# Design review: a nanobody against a clostridial zinc-finger domain protein

## The target and its site

The target was a transcription factor zinc-finger domain-containing protein from Clostridium, and the sequence modelled may be one domain of it. Zinc fingers are small folds that typically use cysteines, histidines or both to hold a zinc ion.

Target sequence: MNNIDNIQCSVCEQYAIDKVKIKKTNDVIYICEECDRFWINKEDISDFNKAEVFEEYMIERGLSPYWDELEIIEEYI

The site combined several kinds of surface. Acidic residues E55, E56 and E60 lay on a helix that also carried the greasy I59. Beside them were V53 in a loop, the strand pair D36 and R37, and the loop residues E33, E34 and C35. P65 and Y66 formed another edge. The surface was therefore largely acidic, with a few hydrophobic patches and one prominent positive charge, R37.

The binder was a nanobody of 115 residues, numbered sequentially along the chain.

Starting binder sequence: QVQLVESGGGLVQAGGSLRLSCAASGFTIGNRFVAWYRQAPGKEREWVAAITSKGGTPKYADSVKGRFTISRDNAKNTVYLQMNSLKPEDTAVYYCYVVANGKYWGQGTQVTVSA

In silico complex, binder last:
């Protein structure tokens, strides 16, 4: 699963970042499939202080907090 | 050691009320994101209520709005779910969920609502 050439999650340290789209908003985000932390900007993935919590983000916006709301654009970037 | 312990579940007739508690130890809840989820037999775990870290605003799933109230008592390091006007459809194991440096779940507490 993990490839050392892939981008490492700065929160859980797994190589599990996916580029995804939130279906209802068309917003693109970068999310770790192991810990559900995400970033809006790819450049920020190395900064755990900028990570957001997927469930909280979606709930705050009245959106489904489940991965079925996500369209995967590219796995393991 | 981080621990979440739910309590307050039980058997109640439709129309009744229960208050669930989730006591945290090993960390301070503070302004962190906290939520209640539930899982009915044969169904996927579903979100019920949350207090977000930004502004601390309570949020609810449509199926429980107006009937359930989430609250937090930081002095007791405890999250509550007040459940009123209970329906048989509310029957489930209820789980406390907190995000800190990781994702933490309680053991769950059974709520059974009889017709």
């Amino acid at each position: 699963m993990n490839n050392i050439d892939n981008i490492q999650c700065s929160v859980c340290e797994q190589y599990a970042i996916d580029k995804v789209k939130i279906k209802k908003t068309n917003d693109v985000i970068y999310i770790c499939e192991e810990c559900d932390r995400f970033w809006i900007n790819k450049e920020d993935i190395s900064d755990f202080n900028k990570a957001e919590v997927f469930e909280e983000y979606m709930i705050e916006r009245g959106l489904s907090p489940y991965w079925d709301e996500l369209e995967i654009i590219e796995e393991y970037i | 050691q981080v621990q979440l312990v739910e309590s307050g579940g039980g058997l109640v007739q439709a129309g009744g009320s229960l208050r669930l508690s989730c006591a945290a130890s090993g960390f301070t809840i503070g302004n962190r994101f906290v939520a209640w989820y539930r899982q009915a037999p044969g169904k996927e775990r579903e979100w019920v209520a949350a207090i977000t870290s930004k502004g601390g605003t309570p949020k609810y799933a449509d199926s429980v709005k107006g009937r359930f109230t989430i609250s937090r008592d930081n002095a007791k390091n405890t999250v509550y779910l007040q459940m009123n006007s209970l329906k048989p459809e509310d029957t489930a194991v209820y789980y406390c969920y907190v995000v800190a440096n990781g994702k933490y779940w309680g053991q769950g507490t059974q709520v059974t609502v009889s017709a």

In the starting model, binder F33 in CDR1 packed against target E55, E56 and I59. In CDR2, S53 hydrogen-bonded to E56 through both its backbone and its side chain, while A50, T52, K54 and K59 lay along the same helix. In CDR3, Y97 met E55, V99 packed against V53, the backbone of A100 hydrogen-bonded to R37, and K103 formed salt bridges with D36 and E55. Framework W47 covered I59 and P65.

Every structure and every binding outcome described here was computed from structural models; none was measured in a laboratory. Each mutant was compared with the incumbent, meaning the best design up to that point, which at first was the starting binder.

## CDR1 on the helix, CDR3 on the strand

Relative to the incumbent, F33Q made a much poorer predicted binder of the target, so the incumbent stayed. F33 had packed its aromatic ring on target E55, E56 and I59. With glutamine there, the modelling gave no dependable placement of the complex. A likely reason is that a polar side chain was a poor substitute for a large hydrophobic one beside I59.

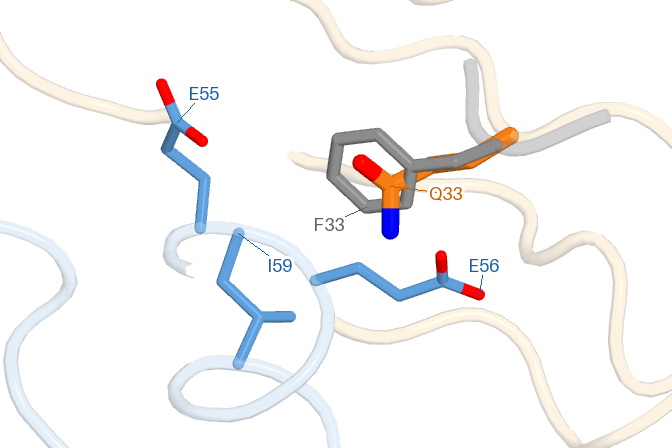
Close-up of F33Q laid onto the earlier design's pose, with the old side chain in gray, the new one in orange, and target residues E55, E56 and I59 in blue. Only one of the repeated predictions is pictured each time, with dashes for its possible hydrogen bonds; only those that persist from model to model count as bonds in the text.

Upon K103Y, the complex was predicted to form about as readily as before, and the incumbent was kept. The lysine had bridged target D36 and E55 by charge. The tyrosine instead packed on C35 and hydrogen-bonded to its backbone, while binder T52 gained a hydrogen bond to E60. The new polar contacts may have offset the lost charge pairs.

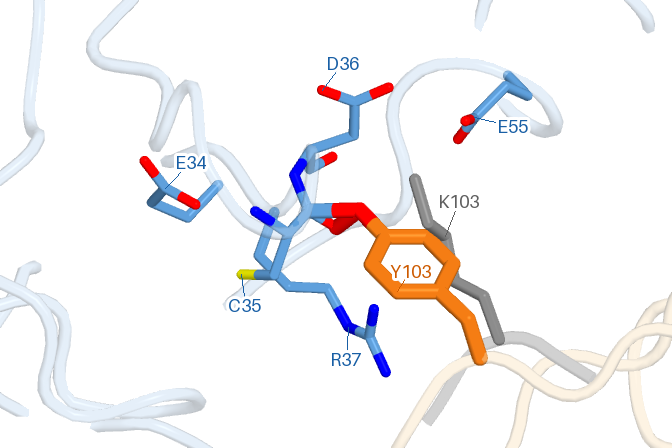
Close-up of K103Y with target residues E34, C35, D36, R37 and E55.

Scoring of N101T against the target placed it level with the incumbent in predicted binding, and it was not carried forward. N101, in CDR3, had only grazed target R37. The threonine made similarly slight contact with R37 and V11. Exchanging one small polar side chain for another at the fringe probably changed little.

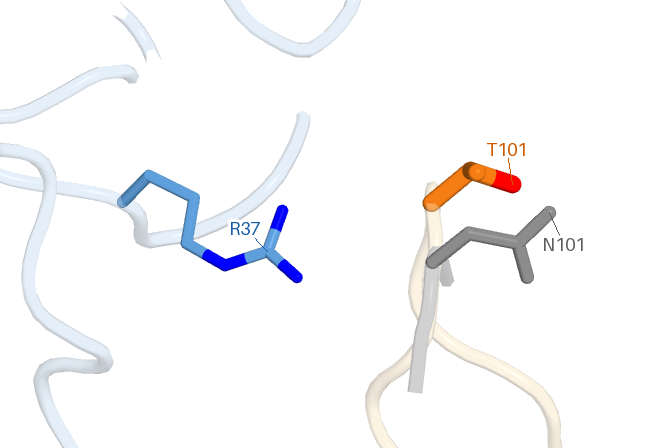
Close-up of N101T with target residue R37.

F33P vs. the incumbent, in predicted binding, was a large advantage to the incumbent, which remained in place. The mutation removed the aromatic ring that had rested on target E55, E56 and I59, and the model could not position the mutant with any confidence. Proline is smaller and also restrains the backbone, so either property might have contributed.

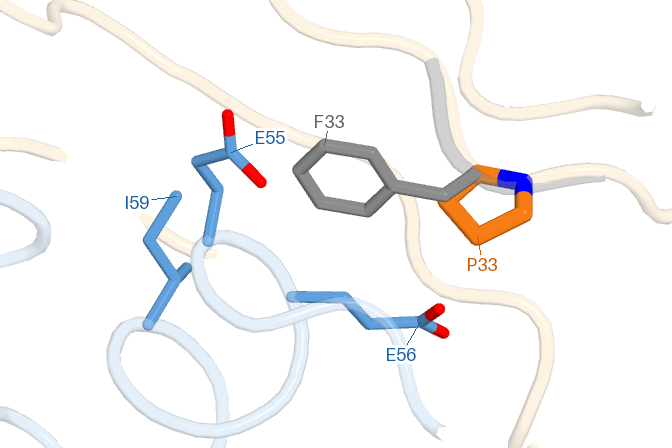
Close-up of F33P laid onto the earlier design's pose, with target residues E55, E56 and I59.

## The V53 contact, the helix contact and the edge of CDR2

All told, the V99I mutant was predicted to bind the target about as strongly as the incumbent, which was retained. Both side chains packed on target V53, as expected for two similar aliphatic residues. Elsewhere, binder Y37 gained packing on Y66 and the backbone of K54 gained a hydrogen bond to E56. Against that, A50 lost its packing on I59, and binder E44 came near the like-charged D68.

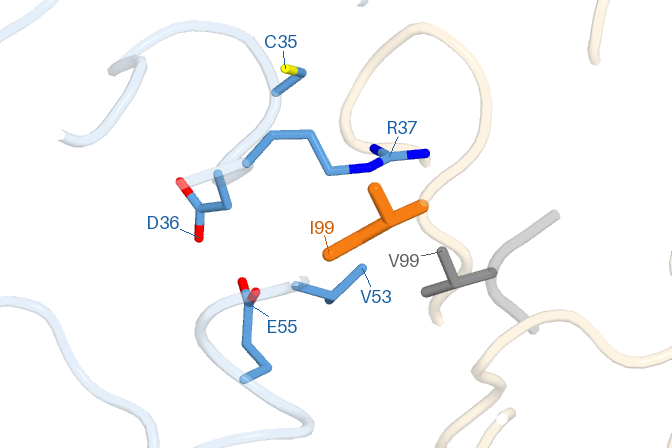
Close-up of V99I with target residues C35, D36, R37, V53 and E55.

Introducing F33V was predicted to lower binding to the target greatly, and the incumbent stood. Valine kept the hydrophobic character of F33 but not its size or aromaticity. The contacts with target E55, E56 and I59 could not be traced in the mutant, because its modelled pose was unreliable. The side chain was plausibly too small to cover that surface.

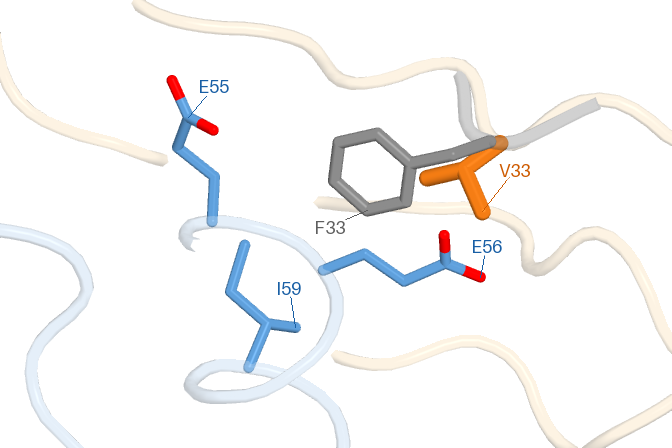
Close-up of F33V laid onto the earlier design's pose, with target residues E55, E56 and I59.

Relative to the incumbent, F33I was also a much poorer predicted binder, and the design did not change. Isoleucine is bulkier than valine, yet it too left the complex without a trustworthy pose in place of the phenylalanine packing on target E55, E56 and I59. This suggested that the flat aromatic ring mattered, not greasiness alone.

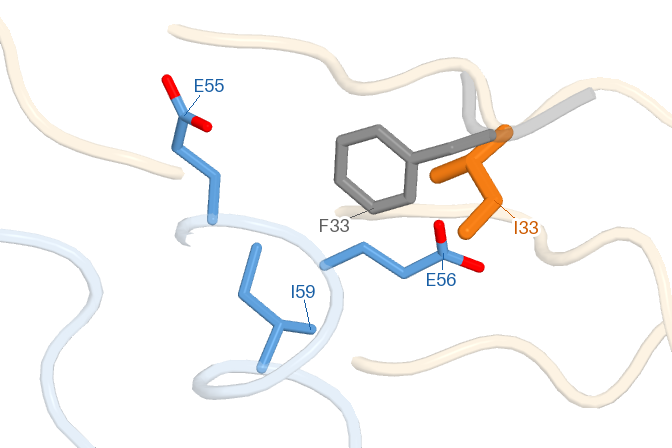
Close-up of F33I laid onto the earlier design's pose, with target residues E55, E56 and I59.

Upon T57I, the complex was expected to form about as readily as with the incumbent, which was kept. T57, in CDR2, had no lasting contact with the target, and neither did the isoleucine. With nothing nearby to gain or lose, a neutral prediction was unsurprising.

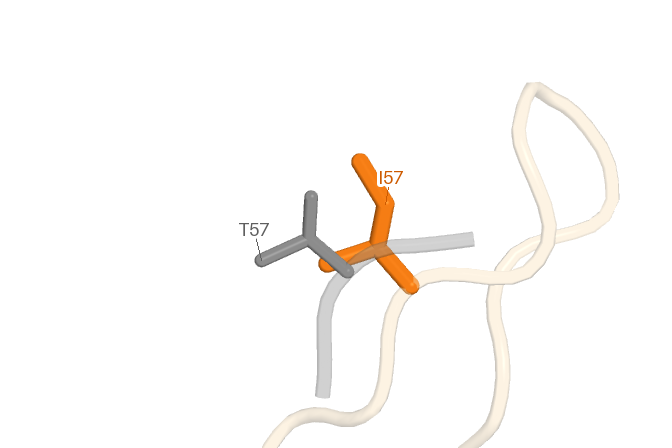
Close-up of T57I, with no target residue close enough to be drawn.

## CDR3 at V53 and R37, CDR2 at E56

Scoring of V99T against the target placed it above the incumbent in predicted binding, and V99T became the new incumbent. The valine had only packed on target V53. The threonine kept that packing, and its side chain added hydrogen bonds to R37 and to the backbone of C35, with a further one from its own backbone to R37. F33 now also packed on V53, and Y37 packed on Y66. There were costs: A50 lost I59, T52 lost its packing on E60, and binder R32 sat near the like-charged R37. The gain probably came from adding a hydroxyl group without adding bulk.

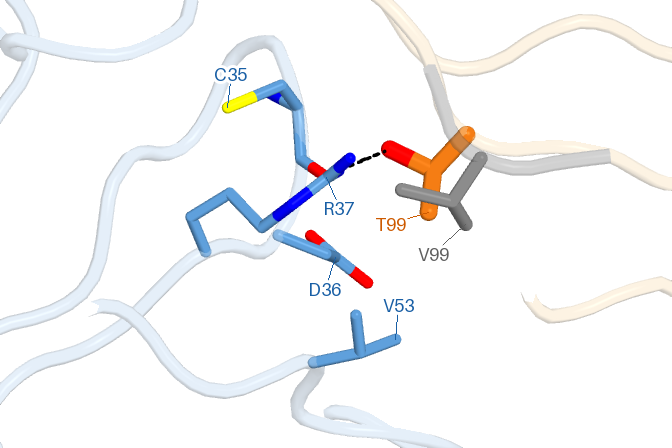
Close-up of V99T, with the old binder laid onto the new pose and target residues C35, D36, R37 and V53.

S53N vs. the incumbent, in predicted binding, was a plain advantage to the incumbent, so V99T was carried on alone. S53 had used both backbone and side chain to hydrogen-bond to target E56. Asparagine kept only the backbone bond. Its polar side chain apparently found no replacement partner, although the mutant also lost an unfavorable approach between binder E44 and target D68.

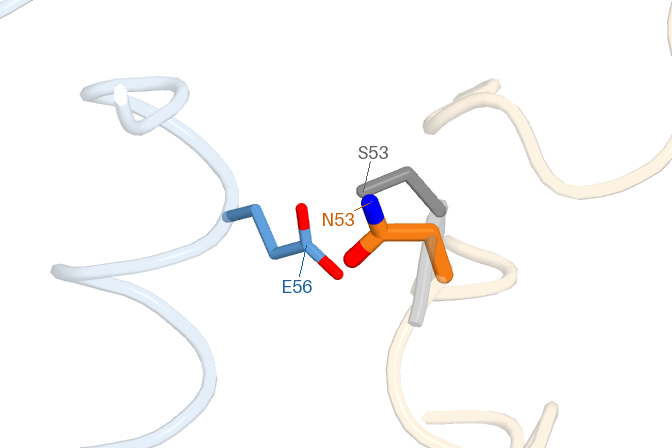
Close-up of S53N with target residue E56.

All told, the F33L mutant was predicted to bind the target much more weakly, and the incumbent was unchanged. By this stage F33 packed on target V53 as well as E55, E56 and I59. Leucine is hydrophobic and fairly large, but the model again failed to settle on a pose. The missing aromatic ring was the likeliest cause.

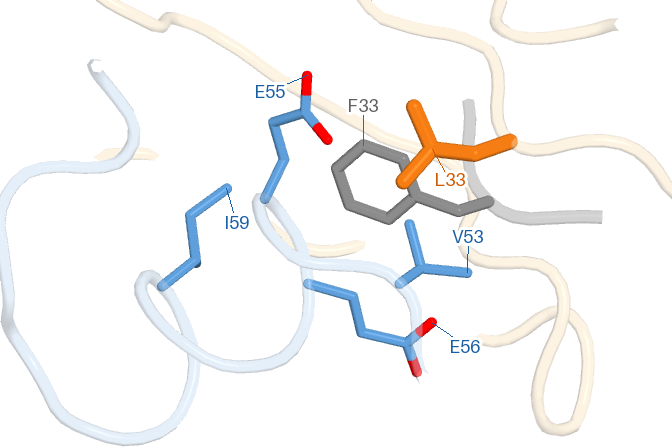
Close-up of F33L with target residues V53, E55, E56 and I59.

Introducing S53E was predicted to raise binding to the target greatly, and the mutant, now carrying V99T and S53E, became the incumbent. The serine's side-chain hydrogen bond to target E56 was gone, but the backbone bond remained. The glutamate formed a salt bridge with R37 and packed on V53. Pairing a negative charge with the site's exposed arginine was the probable source of the gain.

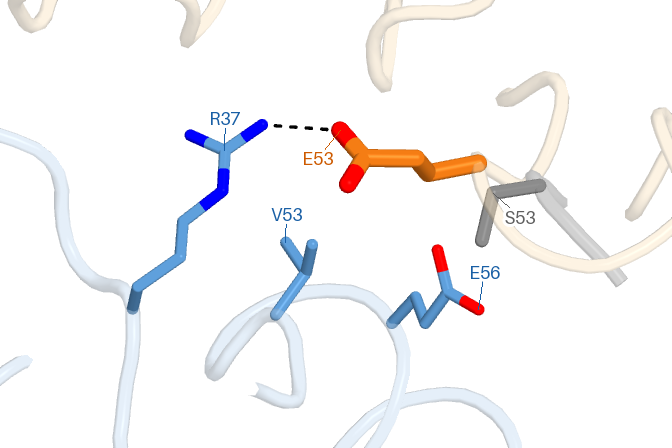
Close-up of S53E with target residues R37, V53 and E56.

## CDR2, CDR1 and CDR3 around R37 and E55

Relative to the incumbent, E53H made a much poorer predicted binder, and the glutamate was kept. Histidine held the backbone hydrogen bond to target E56 but lost both the salt bridge with R37 and the packing on V53. A new salt bridge between binder K54 and target E52 did not make up the difference. Histidine cannot supply the negative charge that had faced R37.

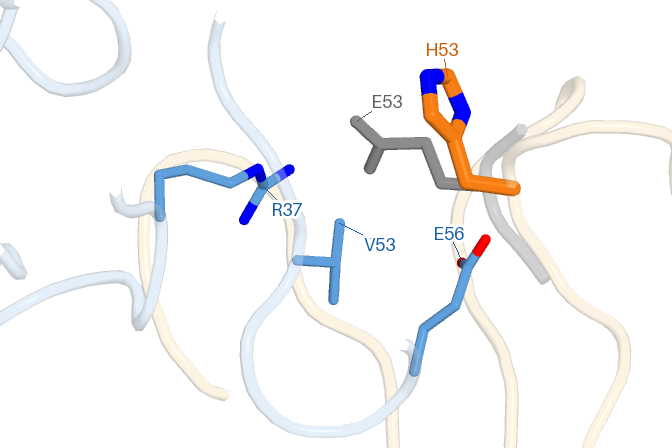
Close-up of E53H with target residues R37, V53 and E56.

Upon F33P, now tried in the improved background, the complex was predicted to form far less readily, and the incumbent stayed. The phenylalanine's packing on target V53, E55, E56 and I59 was replaced by a model with no clear placement. The two stronger CDR contacts evidently did not compensate for losing the ring.

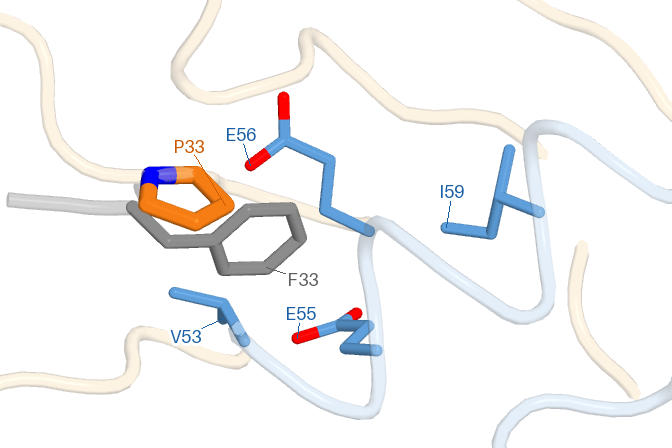
Close-up of F33P with target residues V53, E55, E56 and I59.

Scoring of T99M against the target placed it far below the incumbent in predicted binding, and T99 was retained. Methionine packed on target C35, D36 and V53 but gave up the threonine's hydrogen bonds to R37 and to the backbone of C35. K103 also lost its backbone pairing with E34 and its packing there. A longer, nonpolar side chain seemed a poor trade for that polar network.

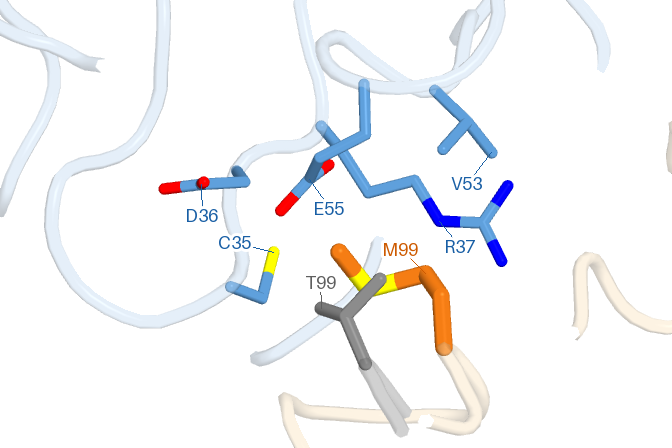
Close-up of T99M with target residues C35, D36, R37, V53 and E55.

E53Y vs. the incumbent, in predicted binding, was a large advantage to the incumbent, which was kept. Tyrosine preserved the packing on target V53 and the backbone hydrogen bond to E56, but not the salt bridge with R37. K103 again lost its backbone pairing with E34. Because the other contacts at position 53 survived, the missing charge was the most likely explanation.

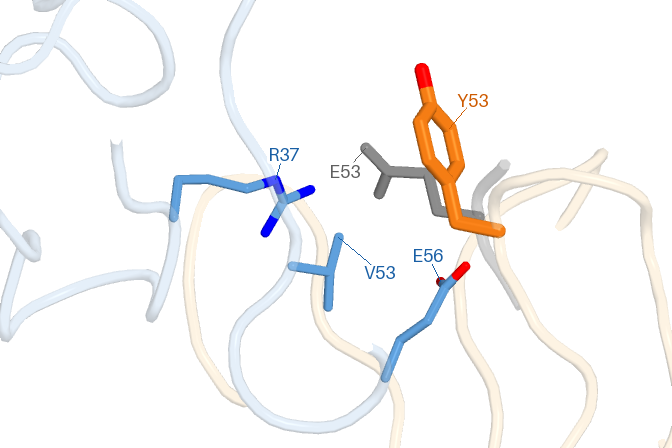
Close-up of E53Y with target residues R37, V53 and E56.

All told, the Y97K mutant was predicted to bind the target much more weakly, and the incumbent was not replaced. Y97 had packed on target E55 and hydrogen-bonded to it. Lysine still packed there and formed salt bridges with D36 and E55, so its own contacts did not explain the drop. Nearby, however, T99 lost its side-chain hydrogen bonds to R37 and the C35 backbone, and K103 lost its pairing with E34. That disruption may have outweighed the new charge pairs.

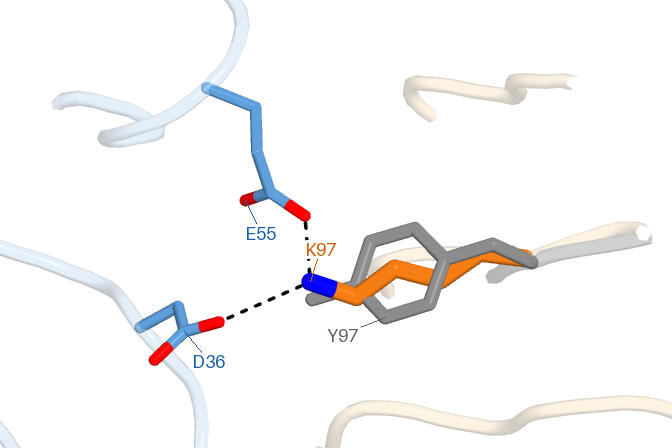
Close-up of Y97K with target residues D36 and E55.

## The final complex

The best design carried two mutations relative to the start, S53E and V99T, and was predicted to bind far better than the starting binder.

Final binder sequence: QVQLVESGGGLVQAGGSLRLSCAASGFTIGNRFVAWYRQAPGKEREWVAAITEKGGTPKYADSVKGRFTISRDNAKNTVYLQMNSLKPEDTAVYYCYVTANGKYWGQGTQVTVSA

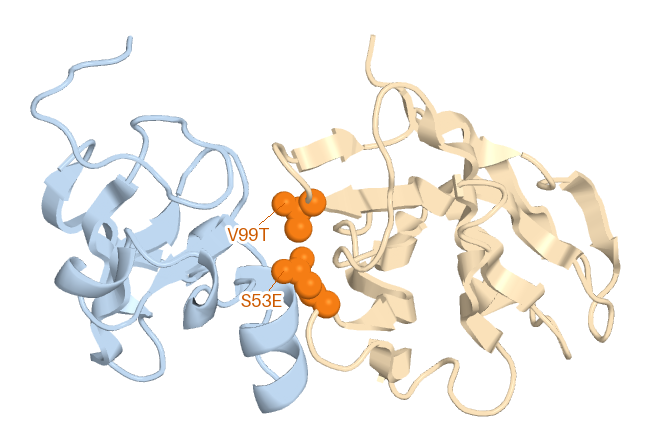
The whole final complex, with the target in pale blue, the binder in pale orange, and the side chains that differ from the start as orange spheres.

## What this target wants from a binder

The predictions favored a large aromatic side chain at position 33, set against target V53, E55, E56 and I59. Glutamine, proline, valine, isoleucine and leucine all fared far worse than phenylalanine; no other aromatic was tried.

At position 53, they favored a negative charge facing target R37. Glutamate far surpassed serine, while asparagine fell below serine, and histidine and tyrosine fell far below glutamate. Keeping the backbone hydrogen bond to E56 was not enough on its own.

At position 99, a small side chain able to hydrogen-bond with R37 and the C35 backbone looked best. Valine and isoleucine were equivalent to each other and weaker than threonine, and methionine was far worse than threonine.

Tyrosine at position 97 was favored over lysine, the only alternative tested, though the reason remained uncertain. Position 103 accepted either lysine or tyrosine in the starting background, but this was not rechecked after the two improvements. Positions 57 and 101 offered little leverage in the changes tried.

The advice the predictions supported was to keep the aromatic ring on the helix, meet R37 with negative charge and hydrogen bonds, and avoid changes that gain local packing or charge pairs at the expense of the CDR3 hydrogen bonds.